Q: The target is an ester cyclase, with this sequence: MSTETSRRLVARFYDEVLNGRHLEVIDEIAAPDYLENDPLPGQGDGREGLHDRVSALVSALEPHFTVEDVIAEGDRIVVRWRHRGTHVGTFLGVPATGKAFDIAGIDIYRVAGDRLAEHWHVVDQLAMLAQLGLLPAPEGAAP

The starting nanobody, numbered sequentially along its chain, is: EVQLVESGGGVVQPGGSLRLSCVASRIILKNNIMAWYRQTPGNQRDWLATILKYGLMAYADSVKGRFTVSRDNAKNTVYLQMNSLRPEDTALYYCRDVNRGYWGQGTLVTVSS

Structure prediction before any mutation:
Amino acid sequence: MSTETSRRLVARFYDEVLNGRHLEVIDEIAAPDYLENDPLPGQGDGREGLHDRVSALVSALEPHFTVEDVIAEGDRIVVRWRHRGTHVGTFLGVPATGKAFDIAGIDIYRVAGDRLAEHWHVVDQLAMLAQLGLLPAPEGAAP
Amino acid sequence: EVQLVESGGGVVQPGGSLRLSCVASRIILKNNIMAWYRQTPGNQRDWLATILKYGLMAYADSVKGRFTVSRDNAKNTVYLQMNSLRPEDTALYYCRDVNRGYWGQGTLVTVSS
């Protein structure tokens, strides 16, 4: 698998699909049997599951991703990003707060047959909950 | 069939405490997003708290500092510790498996003097 092909697939996913809302591009860049290791609630199997995931992100968070680093080796791609959005819908079982957020994260992909085939991630969920005003009050905080 | 069963409700005086439990049968709750809600007659269910798969917790403003959600994966159980209870906390309390969309049957909490 060429590094150029891997980086082009990732660029299309973030720029065209996530930021541009062109979900039809998923059918061009993801394998039919796409495997998700870190699913959102209700995300189904395969490439259809990826459609559902992206739809949920778009509707709940109004996302914009800024890719800060792309590392490709073998059949793996690592993407370090920032995710800016507004919490306008239910996400992870938490009703909309209407608040903006800006968090860091990492996506990891396996590439097969010139397509994204498998996904893992780490997301700074603590920062997100803090920015949305959802963390418990600090112990001992004065009224 | 899949069931979420809440327990631990009851009658308590203002300022009192209760611990609610939510036990699952036929599904494993480990790493699921679990949430607590409550409902008063004639109203929609109000979200109270969510526990994420790695233990981060989110709370509604109305219960922050008074309620704590937790889980015990070995017991397939999620808890809601309710302290400093007020009459307005009187409601039917539900747990929910957010990943799968299942609801429990509810457990009644009554706070009255």
């Amino acid at each position: 698998m060429s590094t150029e092909t891997s980086r082009r697939l990732v660029a299309r996913f973030y720029d065209e699909v996530l930021n541009g809302r062109h979900l039809e591009v998923i059918d061009e860049i993801a394998a039919p049997d796409y495997l998700e290791n870190d699913p959102l609630p209700g995300q189904g199997d395969g490439r259809e599951g990826l459609h559902d995931r992206v739809s949920a992100l778009v509707s709940a968070l109004e996302p914009h991703f800024t890719v800060e680093d792309v590392i490709a080796e073998g059949d793996r791609i690592v993407v370090r990003w920032r995710h800016r959005g507004t919490h306008v819908g239910t996400f992870l079982g938490v009703p909309a707060t209407g608040k903006a957020f800006d968090i860091a994260g990492i996506d990891i992909y396996r590439v097969a047959g010139d397509r994204l085939a498998e996904h893992w991630h780490v997301v700074d969920q603590l920062a997100m909950l803090a920015q949305l005003g959802l963390l418990p009050a600090p112990e001992g905080a004065a009224p | 069939e899949v069931q979420l069963v809440e327990s631990g409700g009851g009658v308590v005086q203002p300022g009192g405490s209760l611990r609610l439990s939510c036990v699952a049968s036929r599904i494993i709750l480990k790493n699921n997003i679990m949430a607590w809600y409550r409902q008063t007659p004639g109203n929609q269910r109000d979200w109270l708290a969510t526990i994420l798969k790695y233990g981060l917790m989110a709370y509604a403003d109305s219960v922050k500092g008074r309620f704590t959600v937790s889980r015990d994966n070995a017991k397939n159980t999620v808890y809601l510790q309710m302290n400093s209870l007020r009459p307005e906390d009187t409601a039917l309390y539900y747990c929910r498996d957010v990943n799968r969309g299942y609801w429990g049957q509810g457990t009644l909490v009554t706070v009255s003097s």

A: All effects on binding here are estimated from computed structures, and none has been tested experimentally.

Q: What does M57W/Y59F do in the nanobody's CDR2?

A: The modelled interaction gets weaker, so the starting design remains the template. Trp57 rests against target Pro136, which Met57 only grazes, and Phe59 keeps the contacts of Tyr59. Binder Leu52 gains target Leu129, but framework Trp47 loses target Leu134, a possible cost that cannot be assigned to either substitution.

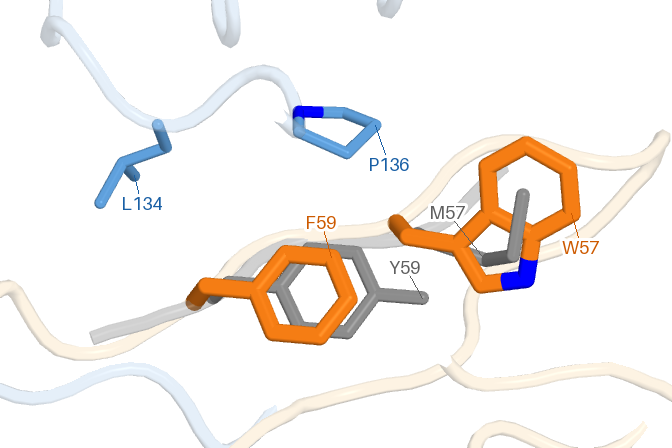
M57W/Y59F near target Leu134 and Pro136, with old side chains gray, new ones orange and target residues blue. These views use one predicted model apiece and draw its polar contacts as dashes; some don't hold up in repeat predictions, and the text doesn't count them.

Q: What about L52I, also in CDR2?

A: It is predicted to be neutral, and the template stays. Leu52 touches target Leu92 and Gln125, whereas isoleucine meets Leu129, which binder Leu56 gives up. The exchanges appear to balance.

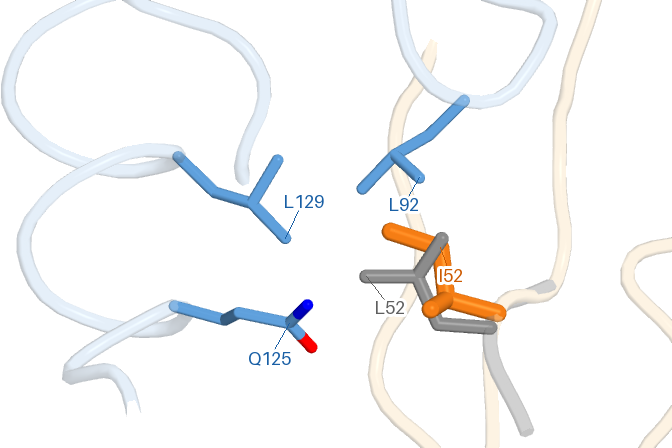
L52I with target Leu92, Gln125 and Leu129.

Q: How does L56K/V98A fare?

A: It scores far below the template, with no reliable binding arrangement. In the template, CDR2 Leu56 lies against the target's helical Gln125, Leu126 and Leu129, while CDR3 Val98 meets loop residues Pro41 and Gly93. Adding charge at one largely nonpolar patch and removing bulk at the other could both hurt.

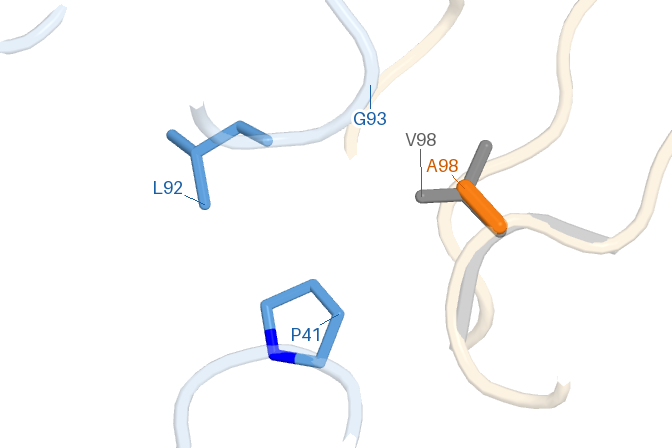
V98A laid onto the earlier design's pose, beside target Pro41, Leu92 and Gly93.

Q: And V98M/N99M in CDR3?

A: The pair is predicted to impair binding. Met99 keeps the backbone hydrogen bond to target Gly42 and adds contact with Pro39, Leu40 and Pro41. However, Met98 only skims the patch that valine occupies, and binder Ile33 loses target Leu92. Those losses may outweigh the gain.

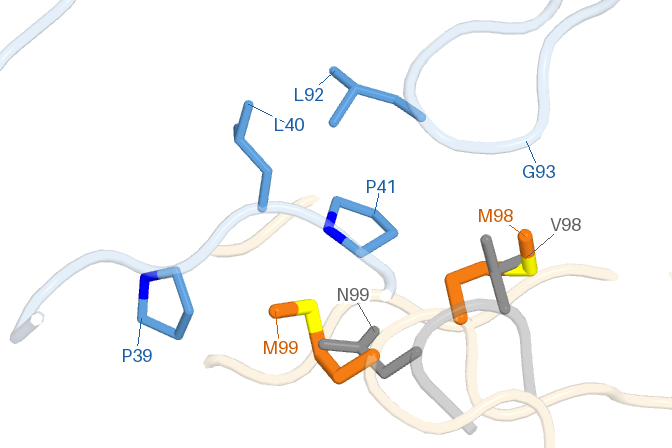
V98M/N99M with target Pro39, Leu40, Pro41, Leu92 and Gly93.

Q: What happens with I33A in CDR1?

A: The modelled interaction gets stronger, and this becomes the template. Alanine gives up isoleucine's contacts with target Pro41 and Leu92. In return, binder Thr50 and Lys64 hydrogen-bond to the backbones of target Leu92 and Leu135, respectively, and binder Val98 reaches Leu92. The smaller side chain may let its neighbours settle closer.

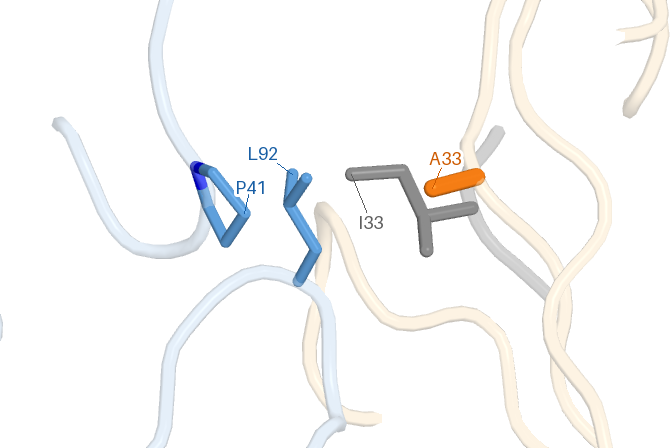
I33A beside target Pro41 and Leu92.

Q: What does L52I do with Ala33 in place?

A: It scores about level with the template and is not kept. Isoleucine retains leucine's contacts with target Leu92 and Gln125, suggesting that either shape fits. Binder Leu56 and Ala58 lose target Leu129 without evident cost.

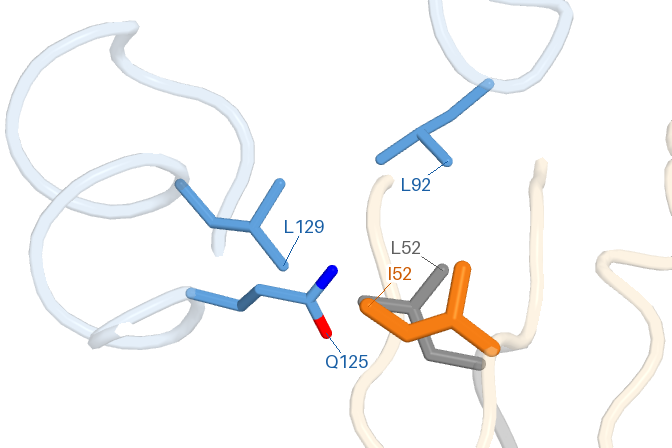
L52I near target Leu92, Gln125 and Leu129.

Q: How about L56V?

A: It is predicted to be strongly deleterious, and the complex cannot be modelled with confidence. Valine is still hydrophobic, but it is shorter and branches nearer the backbone, so it probably cannot span target Gln125, Leu126 and Leu129 as leucine does.

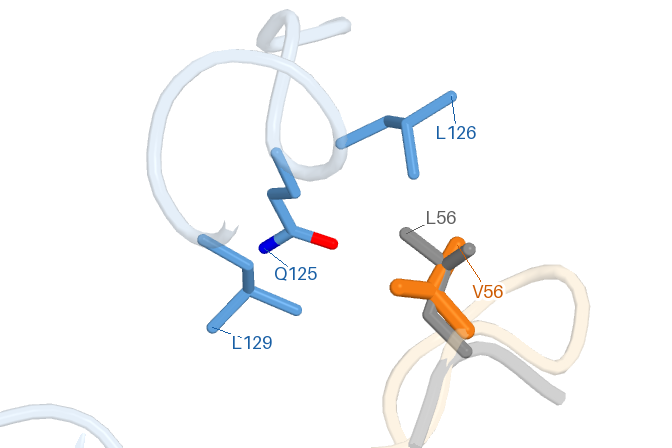
L56V facing target Gln125, Leu126 and Leu129.

Q: What comes of V98E/N99L?

A: This step scores far below the template and yields no dependable structure. Glutamate brings a charge where Val98 sits against target Pro41, Leu92 and Gly93, a plausible penalty. Replacing Asn99, whose backbone bonds to target Gly42, may also contribute.

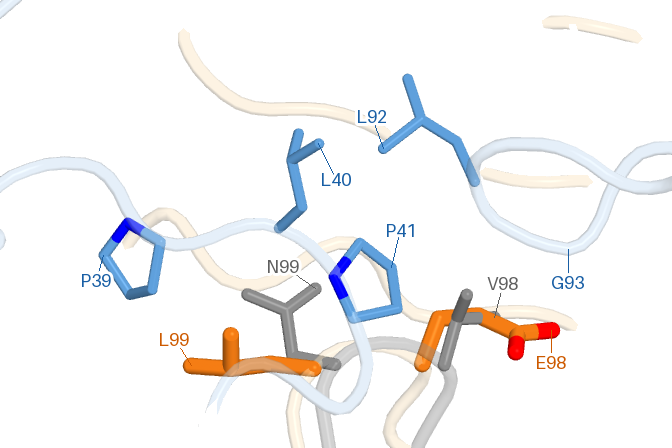
V98E/N99L with target Pro39, Leu40, Pro41, Leu92 and Gly93.

Q: And M57V in CDR2?

A: It is predicted to be beneficial and joins the template. Both residues only brush target Leu129, Leu134, Leu135 and Pro136, so the contacts do not explain the gain. Valine's preference for an extended backbone might steady this stretch.

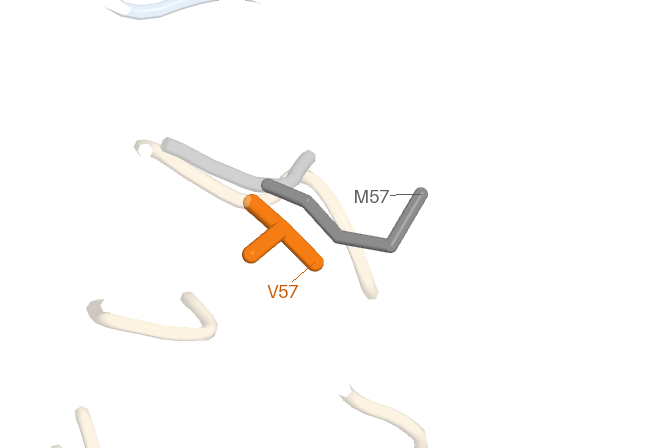
M57V, with no target residue close enough to be drawn.

Q: What is the effect of L56F?

A: Binding is predicted to be severely impaired, and no trustworthy placement emerges. A broad, rigid ring may not fit where leucine nestles against target Gln125, Leu126 and Leu129.

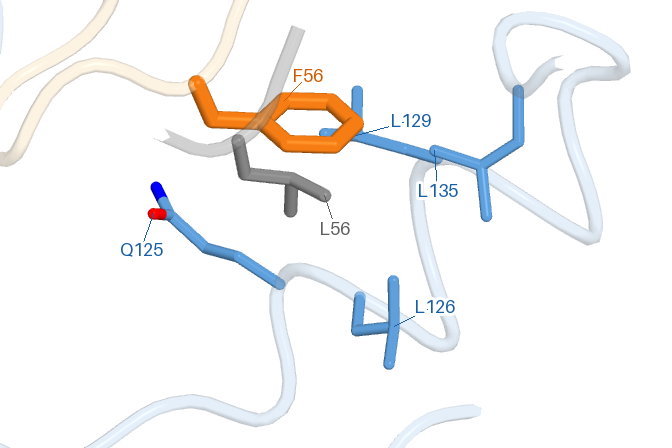
L56F with target Gln125, Leu126, Leu129 and Leu135.

Q: How does L56I/Y59F compare?

A: The modelled interaction gets much weaker. Ile56 keeps target Leu126 but loses Gln125 and Leu129, while Phe59 preserves the backbone bond to target Leu134 and the contact with Pro136. This points toward the altered branching at 56, although the step does not isolate it.

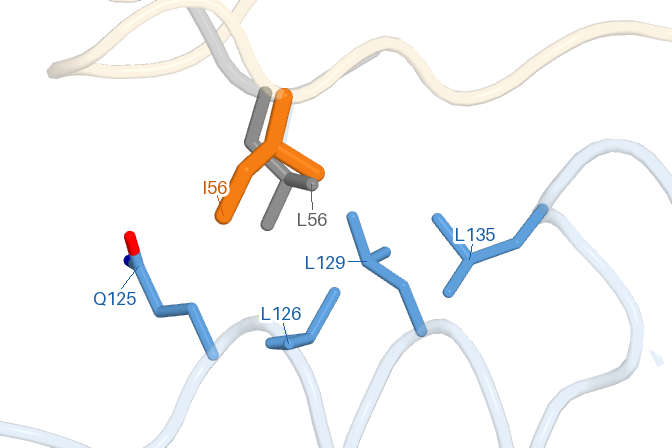
L56I beside target Gln125, Leu126, Leu129 and Leu135.

Q: What about N99F in CDR3?

A: It scores far below the template. Phenylalanine touches target Pro41, as Asn99 does in this template, but the backbone hydrogen bond to Gly42 disappears. Accommodating the ring may pull the binder's main chain out of position.

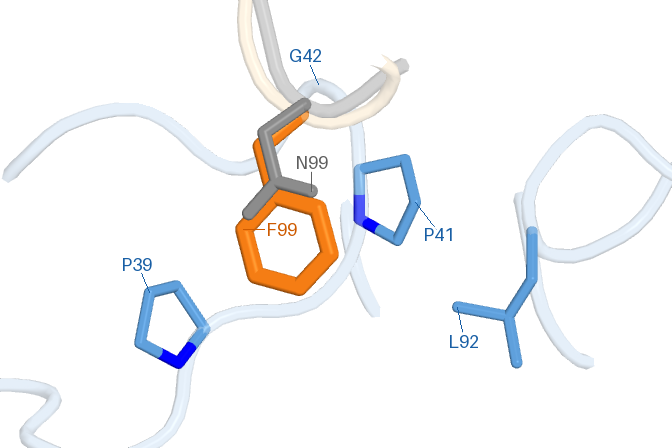
N99F near target Pro39, Pro41, Gly42 and Leu92.

Q: And V57K/N99F together?

A: The combination is predicted to be highly deleterious. Lys57, like valine, makes only glancing contact, and Phe99 again lacks the bond to target Gly42. Since N99F alone causes a large drop, little can be concluded about lysine.

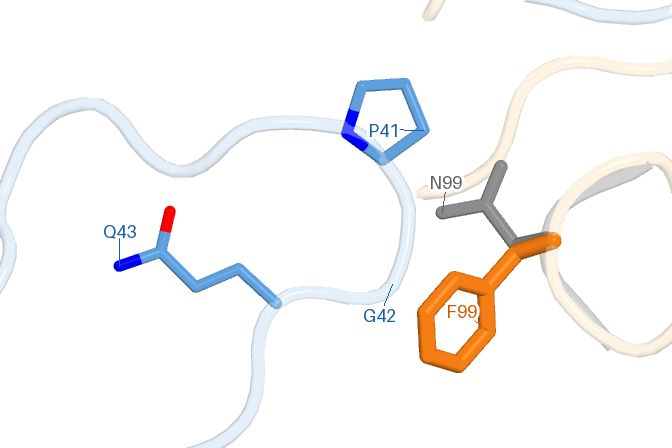
N99F with target Pro41, Gly42 and Gln43, the old binder laid onto the new pose.

Q: What does Y59M/G101N do across CDR2 and CDR3?

A: It is predicted to improve binding, and both substitutions enter the template. Met59 keeps the backbone bond to target Leu134 and the contact with Pro136, while neither residue at 101 steadily touches the target. Binder Val57 now meets Pro136, though binder Lys64 loses its packing against Leu134. A closer fit around the proline may help, but neither substitution can take sole credit.

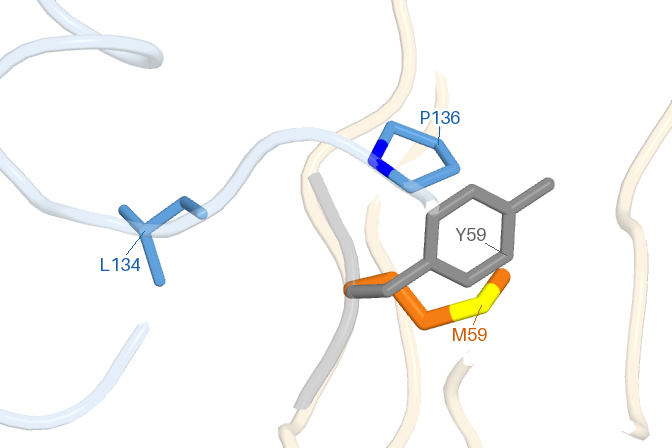
Y59M beside target Leu134 and Pro136.

Q: How does L56T fare?

A: The modelled interaction weakens. Threonine loses target Gln125 and scarcely reaches Leu126 and Leu129. It is probably too short and polar to cover these leucines.

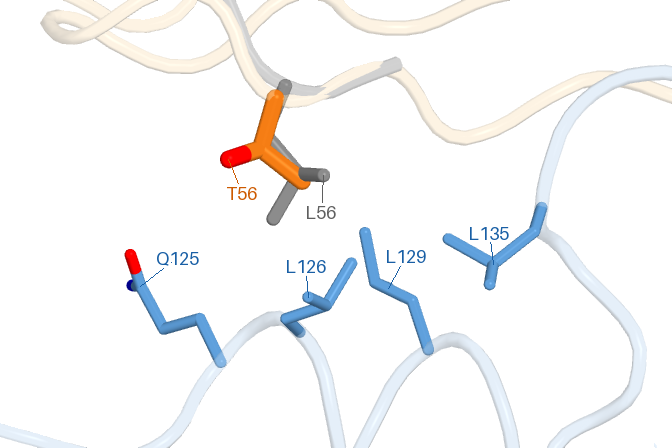
L56T with target Gln125, Leu126, Leu129 and Leu135.

Q: And V98I?

A: The substitution is predicted to be neutral, so Val98 stays. Isoleucine holds target Pro41 and Leu92 but loses Gly93, which binder Trp47 picks up. The site seems to tolerate an extra carbon without rewarding it.

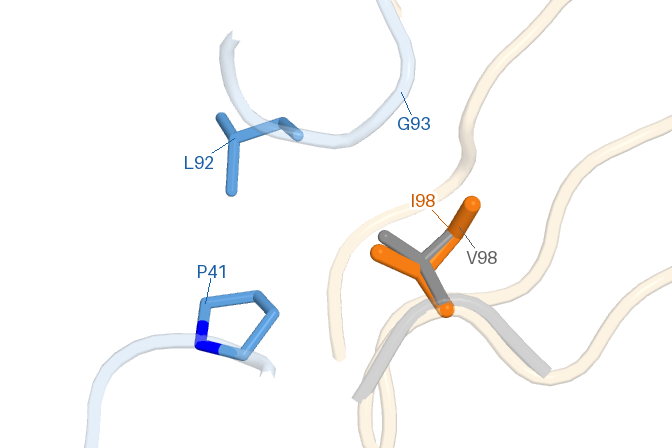
V98I near target Pro41, Leu92 and Gly93.

Q: What does L56F do on the current template?

A: It scores far below the template. The ring contacts target Gln125 and Leu126 but misses Leu129. Binder Ala58 also loses Leu129, and binder Thr50 no longer rests against target Leu92, suggesting that the bulk disturbs neighbouring parts of CDR2.

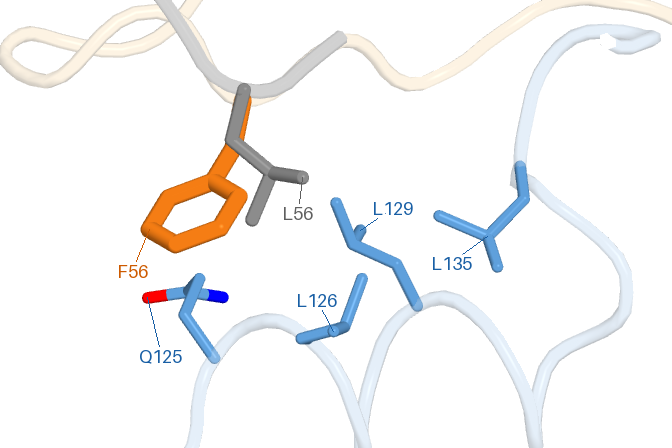
L56F facing target Gln125, Leu126, Leu129 and Leu135.

Q: What about V57M/M59Y, which restores two starting residues?

A: The modelled interaction gets much weaker, and the template stands. Tyr59 makes the same contacts as Met59, but Met57 loosens against target Pro136. Binder Thr50 loses its packing with target Leu92, while binder Lys64 regains target Leu134. Asn101 is present in both designs, so Val57 and Met59, taken together, appear to matter.

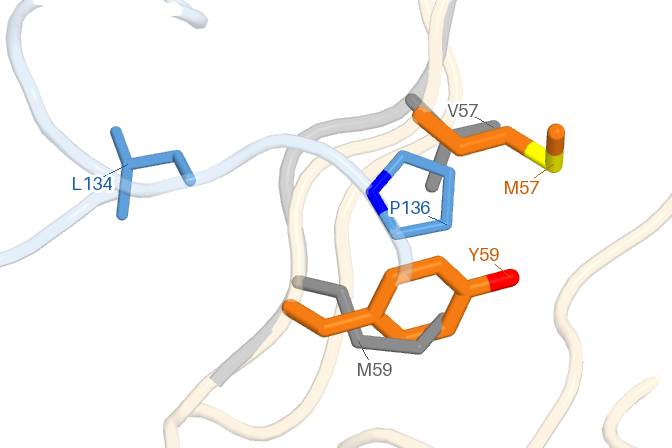
V57M/M59Y with target Leu134 and Pro136.

Q: Which design is best overall?

A: The one carrying I33A/M57V/Y59M/G101N, which scores far above the start and has a confidently predicted interface. Its sequence is: EVQLVESGGGVVQPGGSLRLSCVASRIILKNNAMAWYRQTPGNQRDWLATILKYGLVAMADSVKGRFTVSRDNAKNTVYLQMNSLRPEDTALYYCRDVNRNYWGQGTLVTVSS

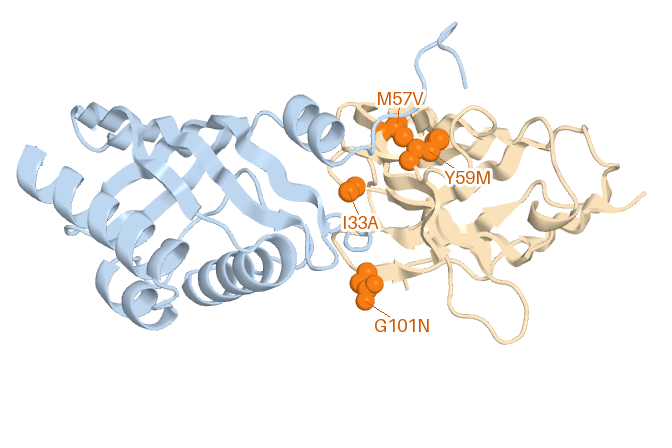
The final complex, with the target pale blue, the binder pale orange and the side chains changed from the start as orange spheres.

Q: What does this target want from a binder?

A: The predictions favor closely fitted nonpolar side chains, supported by hydrogen bonds to the backbone of the target's loops. The clearest preference is for leucine at binder position 56, against target Gln125, Leu126 and Leu129. In CDR3, they favor valine or isoleucine at 98, against target Pro41 and Leu92, and asparagine at 99, with its backbone bonded to target Gly42.

Alanine is preferred to isoleucine at 33, Val57 with Met59 suits the region around target Pro136, and position 52 accepts leucine or isoleucine. Asn101 is carried along with no separate evidence of benefit.

Several unvaried residues also support the modelled interface. Binder Lys53 forms a salt bridge with target Asp38, binder Trp47 covers target Val94, Pro95 and Leu134, and binder Tyr37, Thr50 and Lys64 hydrogen-bond to the target's backbone.

The predictions argue against shorter, beta-branched or aromatic residues at 56, and against phenylalanine at 99. Charge at 56 or 98 also looks unfavorable, though that evidence comes only from paired substitutions.